The target is an EfeO-type cupredoxin-like domain-containing protein from Actinomycetes.

Target sequence: MTISDFAFSVPESVPAGAEISVTNNDSIGHTVTADSGDAFDVNVAPGATVTFAAPEKPGTYAFHCKPHPNMTSSLVVK

Starting antibody Fv, numbered sequentially along each chain: VH: EVKLLESGGGLVKPGGSLKLSCTASGIILSEKLISWVRQIPEKRLEWVASINKHETTFYPDSVAGRFTISRDNVRNILYLQMSSLRSEDTALYYCARLLYPSYWGQGTLVTVSS VL: DIVMTQAAFSNPVTLGTSASISCRSTKSLLASNGKIILYWYLQKPGQSPQLLIYQGSGQSSGVPNRFSSSGSGTDFTLRISRVEAEDVGVYYCAQILELPITFGGGTKLEIK

A model of the two together, with the target as the first chain:
Amino acid sequence: MTISDFAFSVPESVPAGAEISVTNNDSIGHTVTADSGDAFDVNVAPGATVTFAAPEKPGTYAFHCKPHPNMTSSLVVK
Amino acid sequence: EVKLLESGGGLVKPGGSLKLSCTASGIILSEKLISWVRQIPEKRLEWVASINKHETTFYPDSVAGRFTISRDNVRNILYLQMSSLRSEDTALYYCARLLYPSYWGQGTLVTVSS
Amino acid sequence: DIVMTQAAFSNPVTLGTSASISCRSTKSLLASNGKIILYWYLQKPGQSPQLLIYQGSGQSSGVPNRFSSSGSGTDFTLRISRVEAEDVGVYYCAQILELPITFGGGTKLEIK
Repeated sequence: MTISDFAFSVPESVPAGAEISVTNNDSIGHTVTADSGDAFDVNVAPGATVTFAAPEKPGTYAFHCKPHPNMTSSLVVK
Repeated sequence: EVKLLESGGGLVKPGGSLKLSCTASGIILSEKLISWVRQIPEKRLEWVASINKHETTFYPDSVAGRFTISRDNVRNILYLQMSSLRSEDTALYYCARLLYPSYWGQGTLVTVSS
Repeated sequence: DIVMTQAAFSNPVTLGTSASISCRSTKSLLASNGKIILYWYLQKPGQSPQLLIYQGSGQSSGVPNRFSSSGSGTDFTLRISRVEAEDVGVYYCAQILELPITFGGGTKLEIK
């Protein structure tokens, strides 16, 4: 997963429980925050790369950036 | 060579509406974060809108609900629809990519006056 | 909102000497990766702004090495070594760490 120009670029799908790498190419900090529940909430500093575990339950997980709530995407877990 | 050219500025009364255009060449607007920035006469720069490749839009509180940024991907044109204009909106309006690599147009003047 | 503050004028400088332009933010611009998320723009007379420095230290394409930026988390300096006549204009600092994006008021560089 990458973040550039206030946009998420997400793999088509990920395996349940897979380690997901997030690289933030922007000069602004972003988060990868699940819209509902506490499935994931990751802070990605400018230029940083961080990892988090995909949810263990298959499904489609809508997510957003907390400081930029219109910045949205979905994670498909299979 | 990247070129950005703004148009559509002019004189408008308070409460009025105006639509600005920015034509682009040498850059594909649908692949980049592109912004409108205004320059208040004499000094200040103020960010007023951005749009990303997914057409997600971003605004400061000063213009939220009054200004709408949009993009025509086929023609490679950026727009700023302005409504409920106030005298404080008087400025030179630039079409710009703020992030590196950065590009700015020459600006189009909007004057809001009774 | 992060407020960016600059003095409106620098002292006039002699060609070939160094100049410094100061900028201050109300919140730290230091990211966890150690980079200062600060941008510097130059607006030459009659021209649109142009990017000089991005992410605290990166030079925009075509910008001479005599432009450099330094600072702590809230206090920043743009240094111009060997000032040339073409460096005349207004220098803006900006933060792109948080929305809204905010600019300093600009500092005018003048030649003696």

All structures and binding outcomes here are computational predictions, and none has been measured.

## Mutant 1: VH F58K and VH R97K

VH F58, in CDR-H2, packs against target F6 and M71, while VH R97, in CDR-H3, forms a salt bridge with target D5. Replacing both with lysine is predicted to destabilize the complex. No reliable pose emerges, so lost aromatic packing and a compromised salt bridge are only possible explanations.

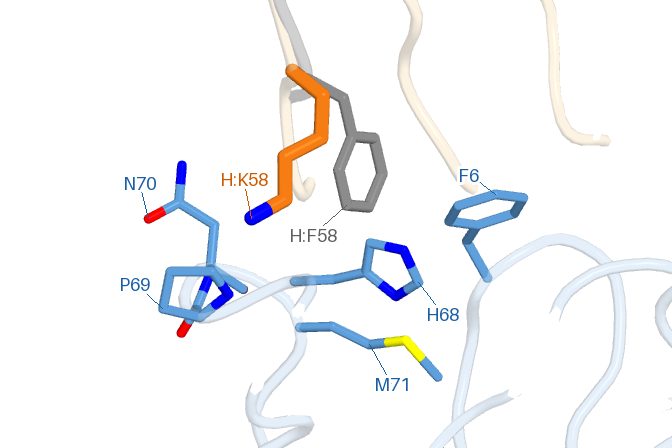
VH F58K, overlaid on the earlier pose near target F6 and M71, with the old side chain gray, the new one orange and target residues blue. Throughout, dashed lines are the polar contacts of just the one model drawn; some don't hold up in repeat predictions, and the text doesn't count them.

## Mutant 2: VH N52V and VL I37L

In CDR-H2, VH N52 hydrogen-bonds to the backbone of target F6; in CDR-L1, VL I37 rests against target S27 and P46. Predicted binding is weaker, and the starting design remains the incumbent. The pose is again uncertain. Valine's side chain cannot hydrogen-bond, which may matter, though the leucine could also contribute.

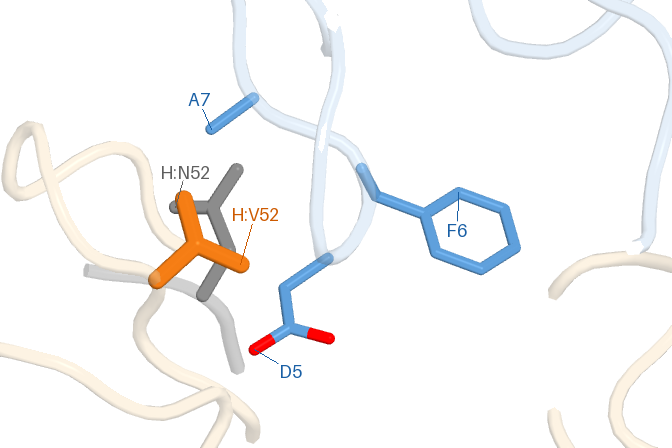
VH N52V beside target D5, F6 and A7.

## Mutant 3: VL A31E and VL E98Q

VL A31 in CDR-L1 touches target P46, and VL E98 in CDR-L3 has no steady partner. Computed binding goes up, making this the incumbent. VL E31 keeps the proline contact and hydrogen-bonds to the backbone of target G29, while VL Q98 grazes target P67 and H68. The added bond plausibly helps, although neighbors also shift, with VL N33 losing its bond to target P46.

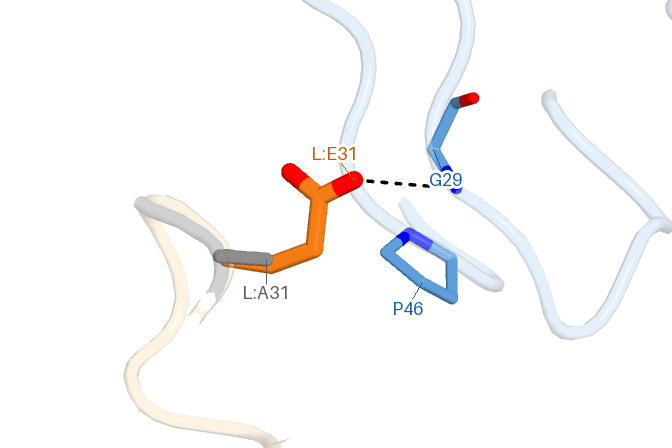
VL A31E near target G29 and P46, with the old binder overlaid on the new pose.

## Mutant 4: VL L97Q

VL L97, in CDR-L3, hydrogen-bonds to target H68 through its own backbone. Glutamine here is predicted to stabilize the complex greatly, and it is carried forward. The backbone bond persists and no new contact appears, so the contacts do not explain the gain.

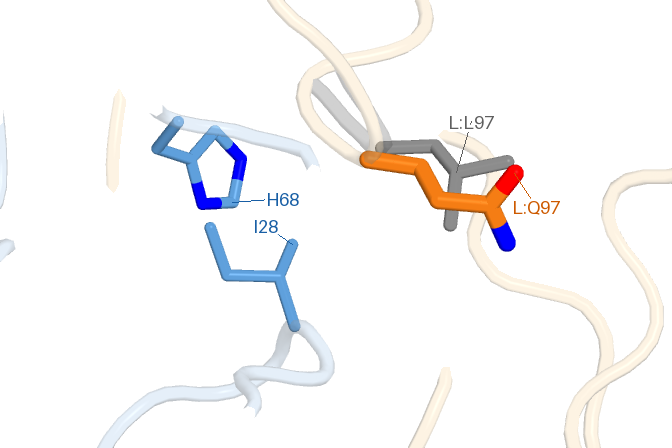
VL L97Q with target I28 and H68.

## Mutant 5: VH E31D and VL L99F

VH E31 in CDR-H1 only brushes target D5. VL L99 in CDR-L3 lies against target H68 and shares a backbone hydrogen bond with target P67. Computed binding falls sharply. VH D31 has no stable contact, and VL F99 trades the leucine's interactions for target F6. VL I96 also loses its bond to target H68, so a loosened hold on that loop may be the cost.

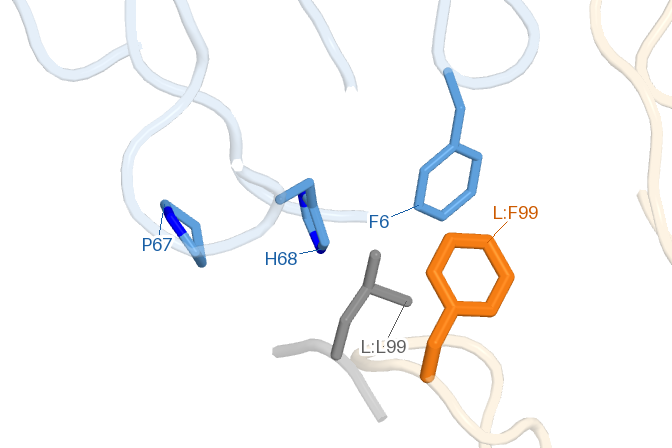
VL L99F among target F6, P67 and H68.

## Mutant 6: VL Y54V and VL S57N

Framework residue VL Y54 scarcely reaches target S27, and VL S57 in CDR-L2 makes no lasting contact. Predicted binding is stronger, and both mutations join the incumbent. VL V54 stays marginal, but VL N57 now packs against target S27, and VL S32 meets target N43. Closer packing along these polar residues probably helps, though neither mutation is tested alone.

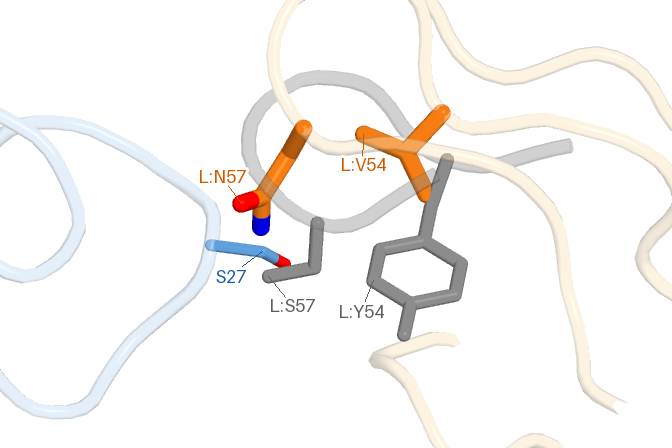
VL S57N and VL Y54V near target S27.

## Mutant 7: VL E31P and VL Y39R

Within CDR-L1, VL E31 packs against target P46 and VL Y39 hydrogen-bonds to target S27. The pair is predicted to destabilize the complex severely. VL R39 bonds to target S27, including its backbone, and touches target I28, but VL P31 disengages. Proline may distort the loop, or arginine's charge may be poorly accommodated despite its hydrogen bonds.

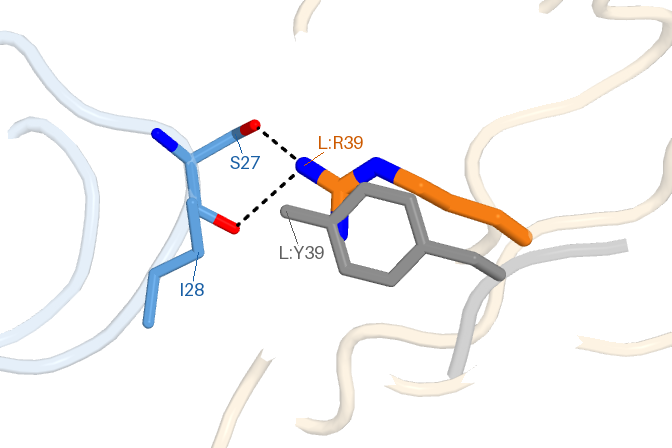
VL Y39R with target S27 and I28.

## Mutant 8: VH E31R and VH F58Y

VH E31 lies at the fringe of target D5, while VH F58 nestles against target F6, N70 and M71. Here predicted binding is much weaker. VH R31 forms no salt bridge, VH Y58 retains only target N70, and VH T57 loses its backbone bond to that residue. The added hydroxyl may displace the ring from its largely hydrophobic seat.

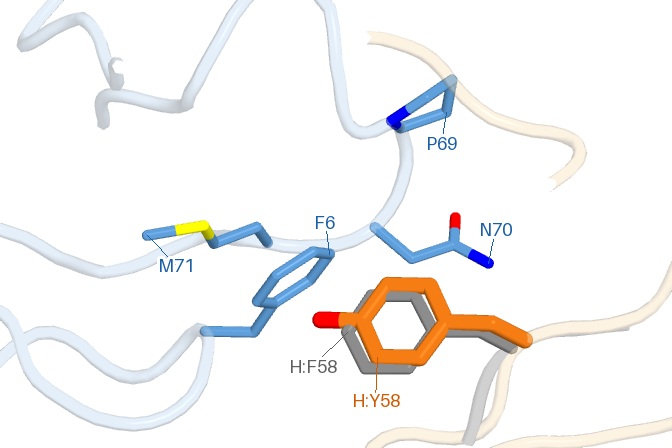
VH F58Y near target F6, N70 and M71.

## Mutant 9: VH L99F and VL N57H

VH L99 in CDR-H3 contacts target F6, and VL N57 contacts target S27. Computed binding is essentially unchanged, so the incumbent stays. VH F99 extends to target I28, whereas VL H57 nearly lets go of target S27. Either both mutations are tolerated or their effects cancel.

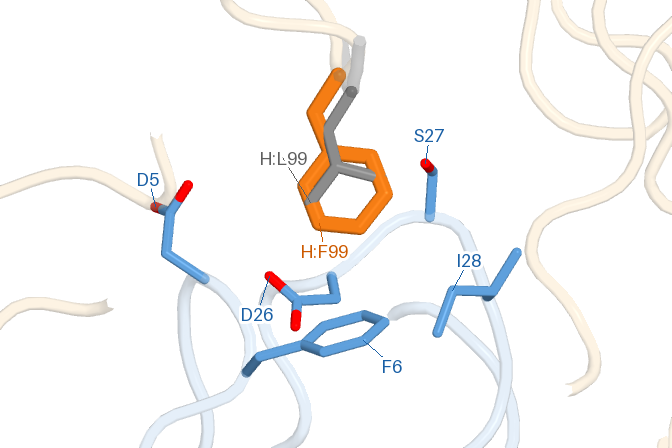
VH L99F with target F6, I28 and nearby residues.

## Mutant 10: VH T57W and VL S32A

VH T57 in CDR-H2 uses its backbone to bond to target N70, and VL S32 in CDR-L1 sits against target N43. Computed binding goes down. Tryptophan keeps the bond but adds no contact. Alanine hardly reaches target N43, and VL I37 leaves target I28, suggesting that looser CDR-L1 packing contributes.

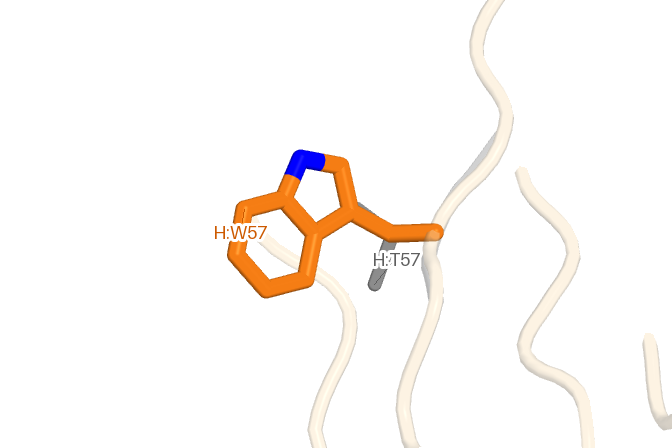
VH T57W, with no target residue close enough to draw.

## Mutant 11: VH T56R and VL N33M

VH T56 in CDR-H2 leans on target N70, and VL N33 in CDR-L1 on target A45. These mutations are predicted to destabilize the complex. VH R56 switches to a hydrogen bond with target T72, and VL M33 preserves the alanine contact. VL E31 slips off target P46, however, which may outweigh the new bond.

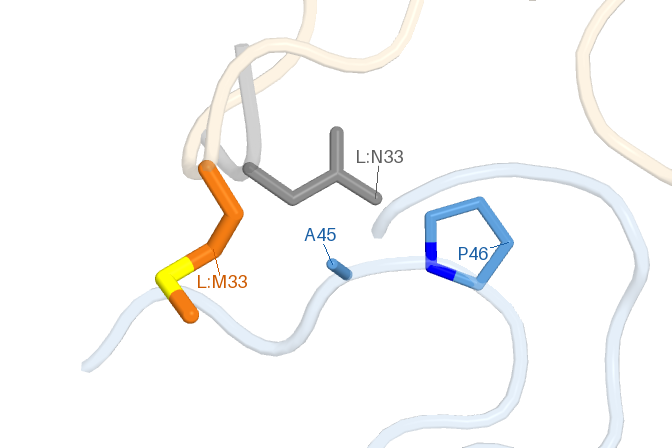
VL N33M beside target A45 and P46.

## Mutant 12: VH R97V and VL N33R

VH R97 supplies the salt bridge to target D5, and VL N33 packs against target A45. Predicted binding is far weaker, with no dependable pose. Valine cannot pair with aspartate, a likely penalty, although a bulky charged residue beside target A45 could also hurt.

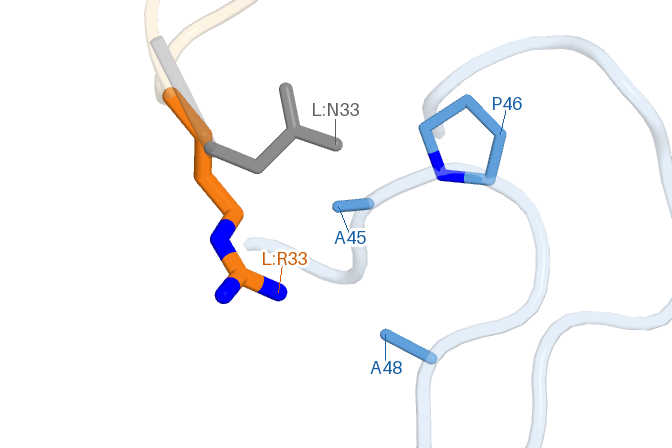
VL N33R near target A45, P46 and A48.

## Mutant 13: VL Q98M and VL L99S

VL Q98 skims target P67 and H68, while VL L99 covers target H68 and P69 and bonds to the backbone of target P67. Computed binding drops. VL M98 packs against target P67, and VL S99 keeps the backbone bond but loses the packing. Serine is probably too small to cover those rings.

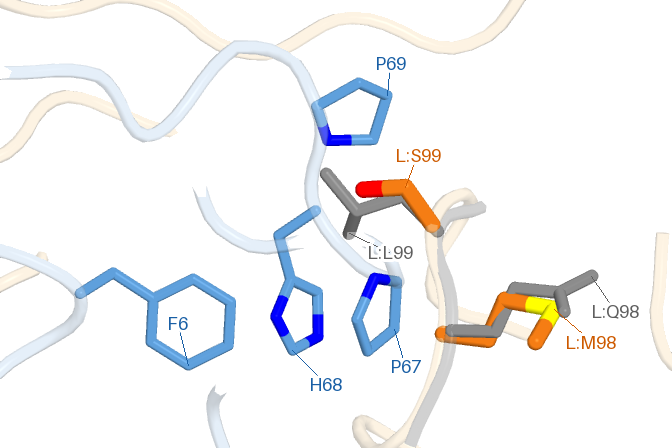
VL L99S and VL Q98M with target P67, H68 and P69.

## Mutant 14: VH F58D

The VH F58 ring contacts target F6, N70 and M71. Aspartate is predicted to destabilize the complex markedly. It hydrogen-bonds to target N70, but the ring's packing disappears, as does the VH T57 backbone bond. This single mutation suggests that the patch needs a nonpolar partner, consistent with the lysine and tyrosine mutants.

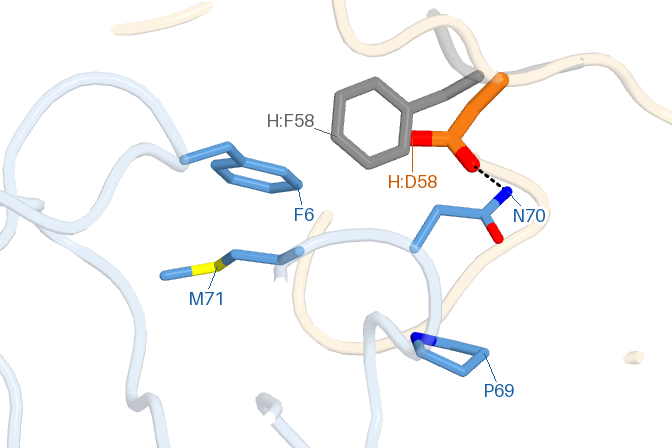
VH F58D facing target F6, N70 and M71.

## Mutant 15: VL I96D and VL Q97Y

In CDR-L3, VL I96 packs against target F6, and both it and VL Q97 bond to target H68 through their backbones. Computed binding goes down steeply. Both bonds survive, but VL D96 places a charge against target F6 and I28, where shedding water is probably costly. Packing against target S27, N43 and P46 also changes or disappears.

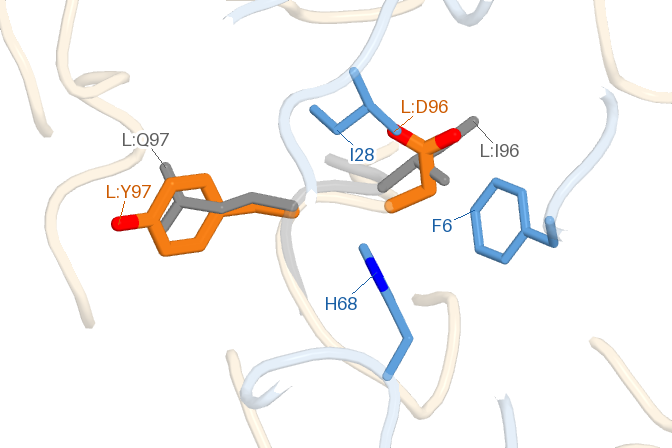
VL I96D and VL Q97Y near target F6, I28 and H68.

## Mutant 16: VL Q97Y and VL L99F

VL Q97 and VL L99 make backbone bonds to target H68 and P67, respectively, and the leucine covers target H68 and P69. Predicted binding is about the same, and the incumbent stands. These contacts persist and VL F99 adds target F6, perhaps offsetting CDR-H2 losses at target F6 and N70. Both aromatics can thus be accommodated, casting suspicion on their partner mutations in mutants 5 and 15.

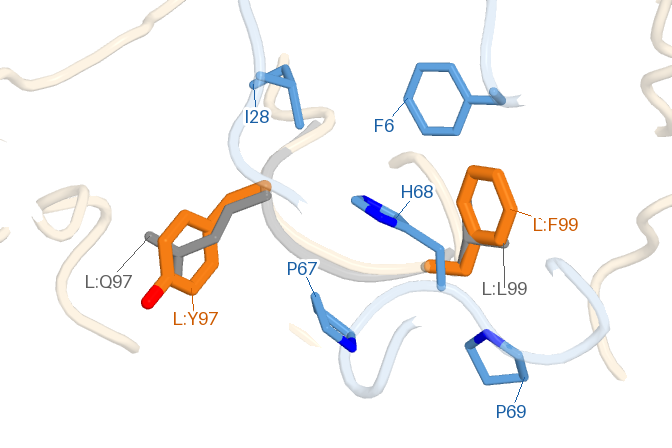
VL L99F and VL Q97Y with target F6, P67, H68 and P69.

## Mutant 17: VH T56Q and VL Y39Q

VH T56 touches target N70, and VL Y39 hydrogen-bonds to target S27. The pair is predicted to stabilize the complex and becomes the incumbent. VH Q56 bonds to both the backbone and side chain of target T72, while VL Q39 has no steady contact. Glutamine's reach and its ability to donate and accept hydrogen bonds probably suit target T72, though the mutations' effects cannot be separated.

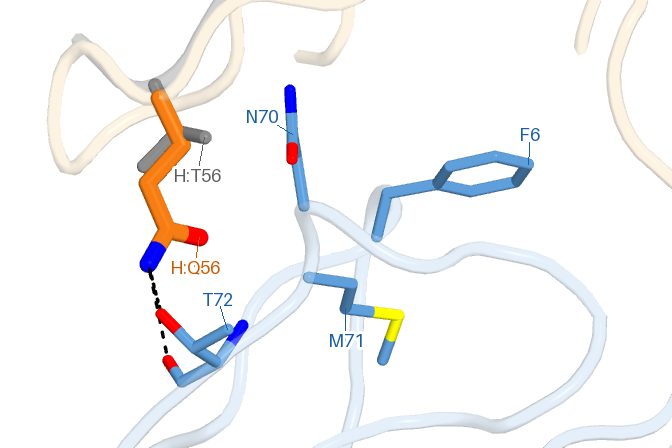
VH T56Q with target N70, M71 and T72.

## What the target wants from a binder

Mutant 17 is the best design overall, with far stronger predicted binding than the start. It carries VH T56Q and VL A31E, Y39Q, Y54V, S57N, L97Q and E98Q.

Final sequence: VH: EVKLLESGGGLVKPGGSLKLSCTASGIILSEKLISWVRQIPEKRLEWVASINKHEQTFYPDSVAGRFTISRDNVRNILYLQMSSLRSEDTALYYCARLLYPSYWGQGTLVTVSS VL: DIVMTQAAFSNPVTLGTSASISCRSTKSLLESNGKIILQWYLQKPGQSPQLLIVQGNGQSSGVPNRFSSSGSGTDFTLRISRVEAEDVGVYYCAQIQQLPITFGGGTKLEIK

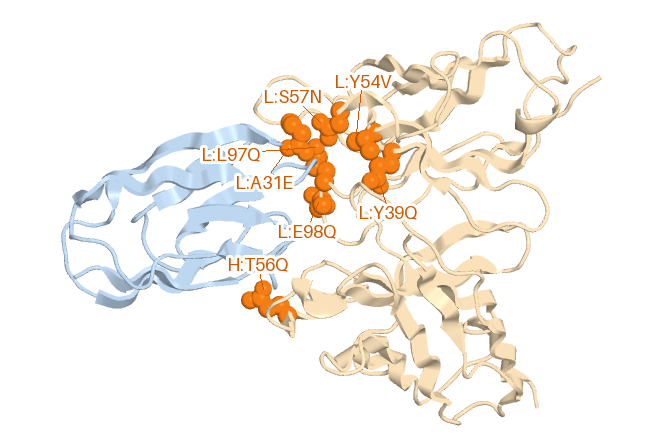
The final complex, with the target pale blue, the binder pale orange and side chains that differ from the start as orange spheres.

The predictions favor a hydrophobic center around target F6: phenylalanine at VH 58, which also covers target M71, supported by VH L33, VH L99 and VL I96. They favor keeping VH R97 against target D5, and a large nonpolar side chain at VL 99 over target H68. Backbone bonds from CDR-L3 and VH T57 hold the target's P67–N70 loop.

Around this center, the favored partners are mostly polar: VH N52, K53 and H54 along target F6–S9, VH Q56 at target T72, VL E31 at target G29 and VL N57 at target S27. VL S32, N33 and I37 pack against target N43, A45, P46 and I28. Glutamine at VL 97 gives the clearest isolated gain in computed binding, although its cause is unexplained.

The predictions argue against polar or charged replacements at VH 58. More tentatively, since these mutations came in pairs, they disfavor replacing VH R97 or VH N52, a charge at VL 96, proline at VL 31 and serine at VL 99. An extra hydrogen bond seldom appears to repay lost packing.